# Designing a minibinder for a Parabacteroides RNase H domain

The target is an RNase H type-1 domain-containing protein from Parabacteroides.

Target sequence: MNVTINTDASFNHHHKVGGYAFWITSELGRIRQSGTLKETSDAQDAELKALANAVYVLLNSEFNNGSIEHIYVNSDCKMMFPKISIKSTSVPGKYIAETLNDILRQNTDGCIYGRISFRHVKAHTNNLTKSRSWVNDWCDNEAKKAMRSAVEILKQEMSWKSSPN

Starting minibinder: MPRGKKGFLISAAERRELRKQARKALRDVSDPAVRKEGRKYERRLLTATDILQFAVVVLKHIKSPSIKEKWFKIARKY

Backbone model:
């Protein structure tokens, strides 16, 4: 069975908060989730954390049933791919690599070599000349919504705490 | 790492408590349009985004300072 993971993240440099979304697909169905990213240092860290969240969910999902043969990872952040390594100094990058290896060991006879493909998806396309997949659009919109909501709540909290009664 | 291992999925018990707190906050809001929109998210409360969307809609309309402070704390967790 093949598993495809699509992820996206959105990051607010001023407030140091992010939003993530992922969509995991297999022949068994789909798993979708979005939420906030806290204590995030930059946009690349946000993208790594989005994928870390996705592989955590995959590990604990009904898709992890002994039949996974290949995992495809789609992202518009190709610069994060070199950071996905068991020797990485990136905490989320190391976690992703370790977790994908663990999933594949549970689903194969321990032969995990060549069973992960990282695929770059273009982020900055002109919608008039090139269409995006529905999955990529959903991830982008949900990550932005989560990040913008977190920023709005922070602004409301700061305003409320600084107000005279 | 996982970041708070279950921080992205809301357990049934956690969801039940969040819905209770959301209904309490909605009873403190007088504007019927805000209550209606807030109830849309209260019925969902499956993801961190649902929790945050509820807070965005409802927080500035909550009259009770203690309920309002509690909802800022809730939103910070997600």
């Amino acid at each position: 069975m093949n598993v495809t993971i699509n992820t996206d993240a959105s990051f607010n440099h001023h407030h140091k908060v992010g939003g993530y979304a992922f969509w995991i697909t297999s022949e068994l169905g789909r798993i979708r989730q979005s939420g906030t990213l806290k204590e995030t240092s930059d946009a690349q860290d946000a993208e790594l954390k989005a994928l870390a969240n996705a592989v955590y969910v995959l590990l604990n999902s009904e898709f992890n049933n002994g039949s996974i043969e290949h995992i495809y990872v789609n992202s518009d952040c190709k610069m994060m791919f070199p950071k996905i390594s068991i020797k990485s100094t990136s905490v989320p990058g190391k976690y992703i690599a370790e977790t994908l290896n663990d999933i594949l060991r549970q689903n194969t006879d321990g032969c995990i070599y060549g069973r992960i493909s990282f695929r770059h998806v273009k982020a900055h396309t002109n919608n008039l000349t090139k269409s995006r997949s529905w999955v990529n659009d959903w991830c982008d919109n949900e990550a932005k919504k989560a990040m913008r909501s977190a920023v709005e709540i922070l602004k409301q909290e700061m305003s409320w705490k600084s107000s005279p009664n | 790492m996982p970041r708070g291992k279950k921080g992205f999925l809301i357990s049934a018990a956690e969801r039940r408590e969040l819905r209770k707190q959301a209904r309490k906050a909605l009873r403190d809001v007088s504007d019927p349009a805000v209550r209606k929109e807030g109830r849309k998210y209260e019925r969902r409360l499956l993801t961190a985004t649902d929790i945050l969307q509820f807070a965005v809609v409802v927080l500035k309309h909550i009259k009770s300072p203690s309920i309002k402070e509690k909802w800022f704390k809730i939103a910070r967790k997600y």

Every structure and outcome here is computed, with nothing measured in an assay.

Design 1. L52I swaps a leucine in the binder's third helix that packs against the target's Thr36, Ser149 and Ile153. With the parent sequence as the baseline, it lowers predicted affinity. Ile52 keeps all three neighbors, but the binder's Phe72 loses the target's Ile153 and its Gln53 loses Lys145. Branching closer to the backbone may disturb the surrounding packing.

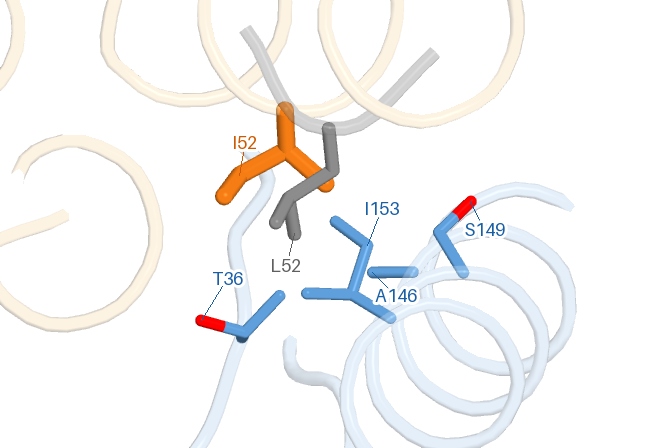
L52I beside target Thr36, Ala146, Ser149 and Ile153, with the old side chain gray, the new one orange and target residues blue. These views use one predicted model apiece and draw its polar contacts as dashes; only those that persist from model to model count as bonds in the text.

Design 2. K60Y replaces a third-helix lysine that only grazes the target's Gln156. With this swap, the binder is expected to bind far less avidly. The variant has no reliable pose, and such a light original contact does not explain so large a drop.

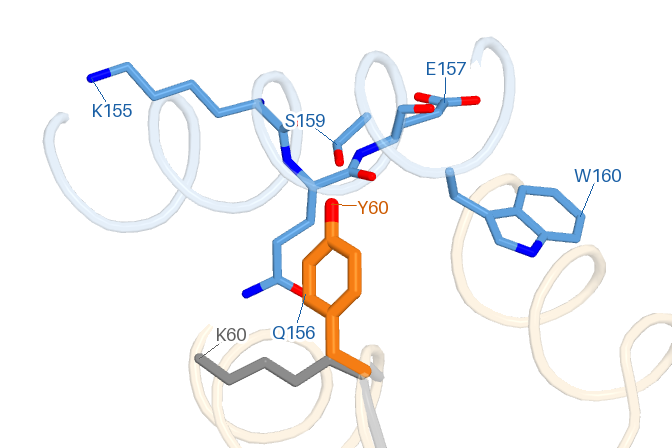
K60Y, laid onto the parent's pose, near target Lys155, Gln156, Glu157, Ser159 and Trp160.

Design 3. K68I changes a lysine in the binder's fourth helix that rests on the target's Trp160. What it does to predicted binding is reduce it sharply. The binder's placement becomes uncertain. Lysine can lay its long, flexible chain across a tryptophan ring while keeping its charge in water, a combination isoleucine cannot offer.

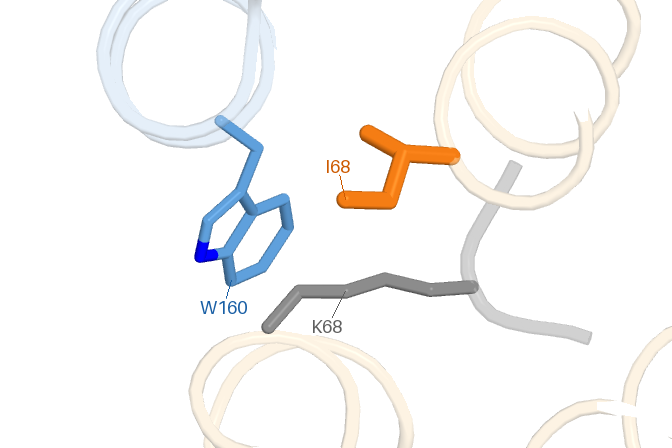
K68I next to target Trp160.

Design 4. L52Y puts an aromatic ring in place of the leucine touching the target's Thr36, Ser149 and Ile153. Against the parent sequence, modelled affinity falls, and no dependable pose emerges. Since isoleucine also loses ground here, the site seems to prefer leucine's particular shape.

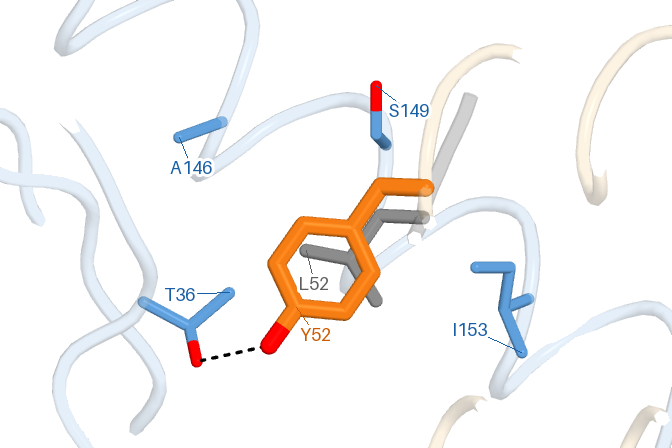
L52Y among target Thr36, Ala146, Ser149 and Ile153.

Design 5. K68F offers the target's Trp160 a phenyl ring instead of the lysine lying against it. The prediction is that the binder holds on much less avidly. There is no trustworthy pose to show any ring stacking. With two hydrophobic replacements faring badly, lysine's flexibility or charge probably matters.

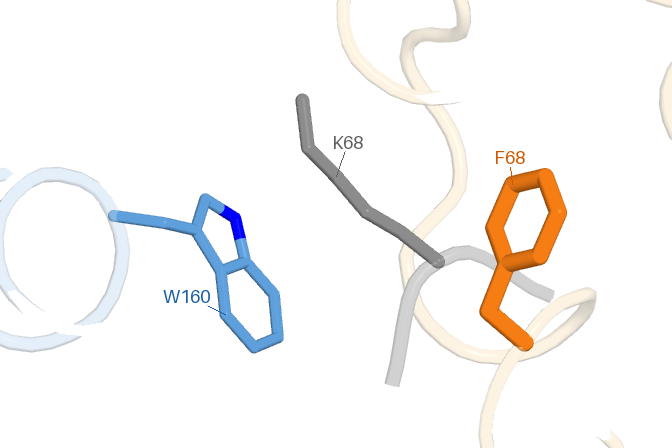
K68F, laid onto the parent's pose, beside target Trp160.

Design 6. F72V shrinks a fourth-helix phenylalanine that packs against the target's Ile153, Gln156, Glu157 and Trp160. The computed effect on binding is a steep reduction, and the complex has no well-defined arrangement. Valine is likely too short to span this stretch of target helix.

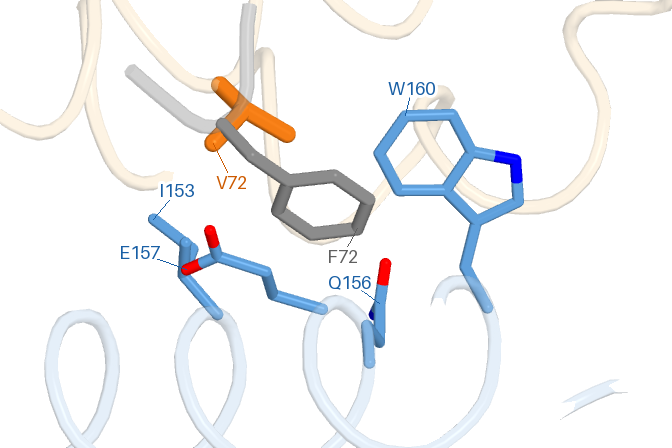
F72V facing target Ile153, Gln156, Glu157 and Trp160.

Design 7. F72G removes that same side chain, with its reach from the target's Ile153 to Trp160, altogether. Relative to the parent sequence, predicted affinity drops a long way. Again the pose is unresolved. Glycine presumably leaves the patch uncovered and may also loosen the binder's helix.

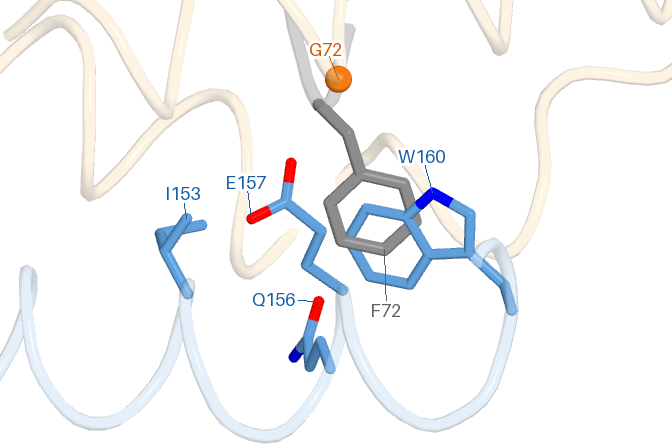
F72G opposite target Ile153, Gln156, Glu157 and Trp160.

Design 8. E69I/F72Y changes two fourth-helix residues that both touch the target's Trp160, with Phe72 also meeting Ile153, Gln156 and Glu157. With the pair, the binder is expected to bind far less avidly. No reliable pose results, and the cost cannot be divided between the lost charge and the added hydroxyl.

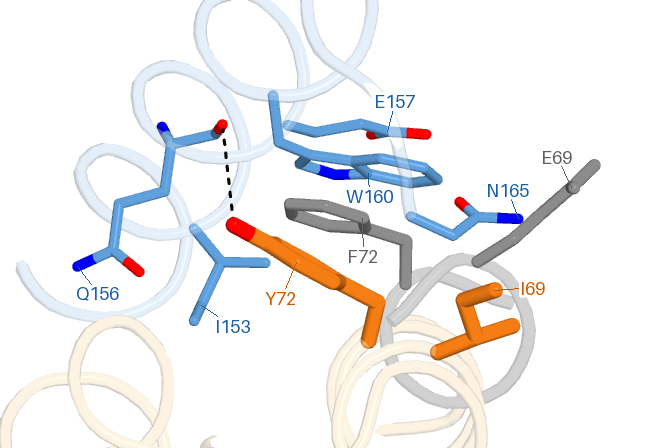
E69I/F72Y near target Ile153, Gln156, Glu157, Trp160 and Asn165.

Design 9. A55T enlarges a third-helix alanine that sits against the target's Ile153. What this does to modelled binding is cut it severely, leaving the binder's position in doubt. Alanine probably fits closely here, and threonine is bulkier, more polar and less comfortable in a helix.

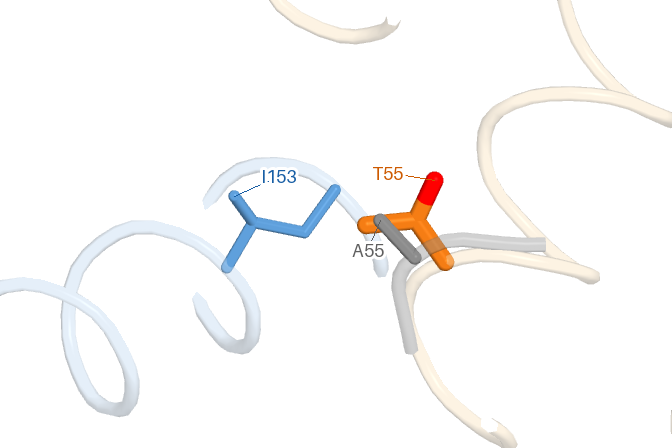
A55T against target Ile153.

Design 10. F8R replaces a phenylalanine in the binder's N-terminal loop that packs on the target's Tyr20, Gln33 and Asn53. With the parent sequence as the baseline, predicted affinity rises greatly. The ring's packing disappears, and Arg8 and the binder's Leu9 form backbone hydrogen bonds with Gln33. Farther off, Thr49 gains a hydrogen bond to the target's Glu142 and Leu52 reaches its Ala146. Arginine makes no salt bridge, so the benefit may come from letting the loop settle differently against the target's strand. F8R joins the parent sequence.

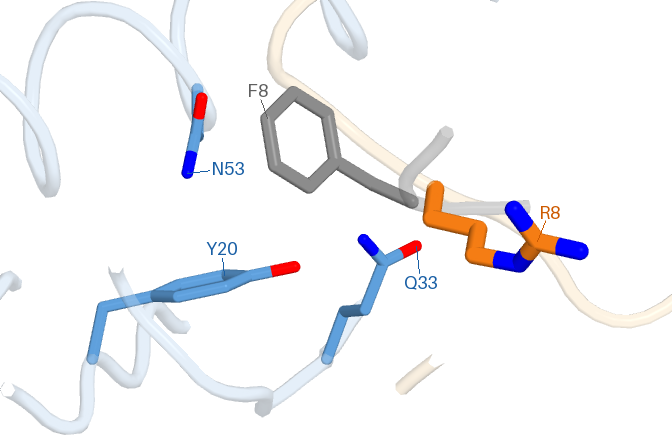
F8R with target Tyr20, Gln33 and Asn53.

Design 11. A55G strips away the methyl group that touches the target's Ile153. The binder is now predicted to bind much less avidly. Gly55 only brushes Gln156, and the binder's Thr49, Leu52 and Val56 lose contacts with the target's Glu142, Ala146 and Gln156, respectively. Taken with threonine, this suggests that alanine supplies both the right volume and a steady helix.

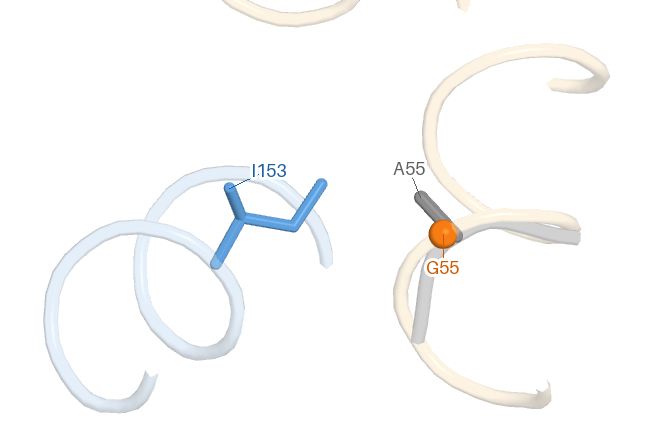
A55G beside target Ile153.

Design 12. D28S/L46E changes an aspartate in the binder's first helix and a leucine in the loop before its third, neither in steady contact with the target. Together they improve computed binding by a wide margin. Ser28 stays clear of the interface, while Glu46 forms a salt bridge with the target's Arg32. The binder's Thr47 now packs on Gln33 and Trp138, and its Ala48 makes a backbone hydrogen bond to Gln33, although the contacts that Leu9, Thr49 and Leu52 gained with F8R are lost. The new charge pair is a plausible cause, but neither swap is tested alone. Both carry forward.

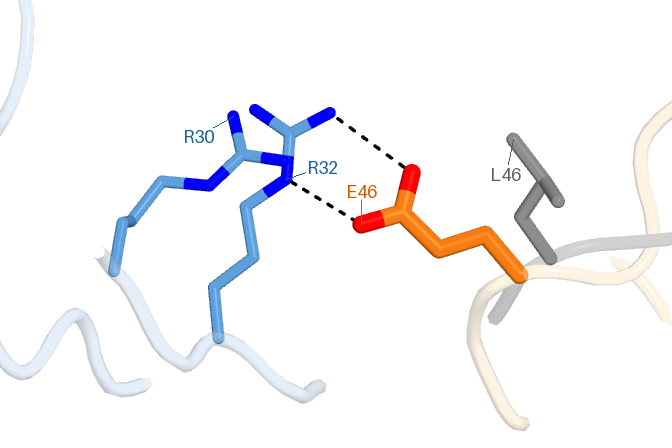
L46E next to target Arg30 and Arg32.

Design 13. F72Y, this time alone, adds a hydroxyl to the ring lying on the target's Ile153, Gln156, Glu157 and Trp160. Measured against the parent's prediction, it lowers expected affinity. Tyr72 still packs on Ile153, Glu157 and Trp160 and hydrogen bonds to the backbone of Gln156, but the binder's Leu59 loses Ile153. Accommodating the hydroxyl may cost more in packing than the bond returns.

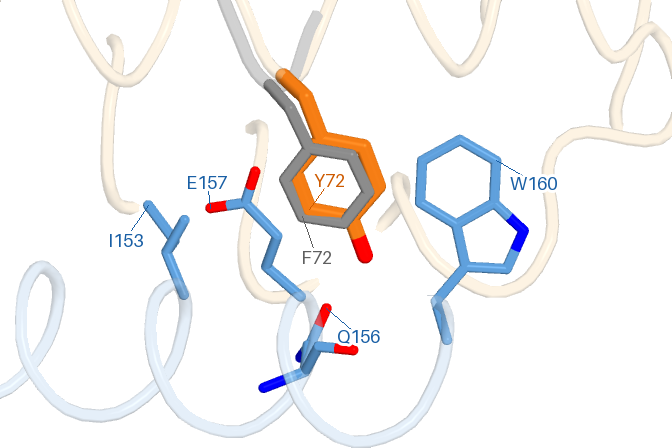
F72Y among target Ile153, Gln156, Glu157 and Trp160.

Design 14. K5S shortens a lysine in the binder's N-terminal loop that leans on the target's Tyr56. With it, the binder is predicted to bind more avidly. Ser5 packs on the target's Lys49 and hydrogen bonds to that residue's backbone and to Asn53. The binder's Arg3 gains a salt bridge with Glu39 and a backbone hydrogen bond to Lys49, while its Lys6 gives up one to Tyr20. A small, uncharged polar residue likely lets the loop tuck in beside the positive Lys49. K5S enters the parent sequence.

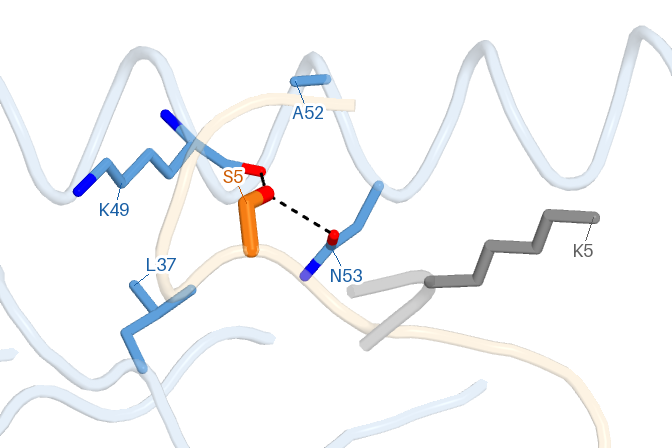
K5S, with the old binder laid onto the new pose, near target Leu37, Lys49, Ala52 and Asn53.

Design 15. K6Y/F72M replaces a loop lysine that just skims the target's Asn53, along with the phenylalanine spanning Ile153, Gln156, Glu157 and Trp160. Their net effect on modelled binding is to reduce it. Tyr6 packs on the target's Lys49 and makes a backbone hydrogen bond to Asn53, but Met72 keeps only Trp160. The binder's Met1 also loses Asn53 and Tyr56, and its Pro2 loses Ala52. Thinner packing at either site could be responsible.

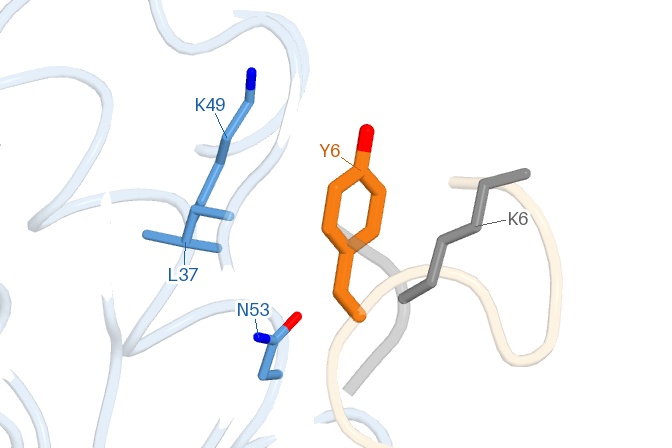
K6Y beside target Leu37, Lys49 and Asn53.

The best binder overall is design 14, which carries K5S/F8R/D28S/L46E. It has a confidently modelled interface and is predicted to bind far better than the starting design.

Final sequence: MPRGSKGRLISAAERRELRKQARKALRSVSDPAVRKEGRKYERRLETATDILQFAVVVLKHIKSPSIKEKWFKIARKY

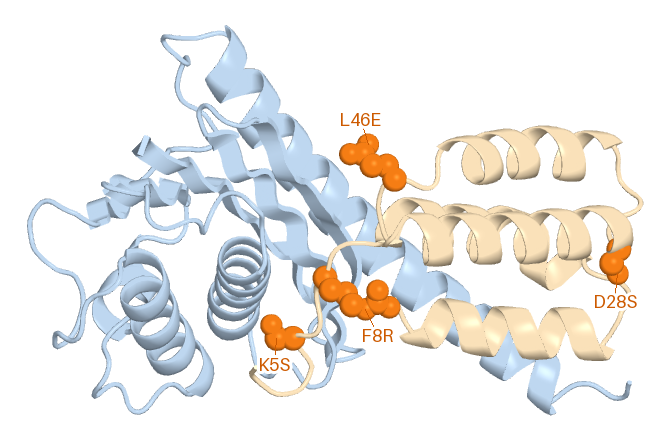
The whole final complex, with the target pale blue, the binder pale orange and side chains that differ from the start as orange spheres.

So what does this target want? Along its helix from Ser149 to Trp160, the predictions favor closely fitted packing. The binder's Leu52, Ala55, Val56, Leu59, Phe72 and Ala75 gather around Ile153, while Lys68, Glu69 and Phe72 cover Trp160, and Arg76 pairs with Glu157. Keep leucine at 52, alanine at 55, a plain phenyl ring at 72 and lysines at 60 and 68.

Along the target's strand from Arg30 to Thr36, the predictions favor polar partners. An acidic residue at binder position 46 can pair with Arg30 and Arg32, while Arg8, Ala48, Thr49 and Tyr78 provide backbone hydrogen bonds. In the N-terminal loop, arginine is preferred to phenylalanine at 8, and a small hydrogen-bonding serine at 5 suits the target's Lys49 and Asn53, with the binder's Arg3 reaching Glu39.

The swaps the predictions discourage are β-branched residues at 52 or 55, tyrosine at 52 or 60, glycine at 55, isoleucine or phenylalanine at 68, and shrinking or hydroxylating the ring at 72.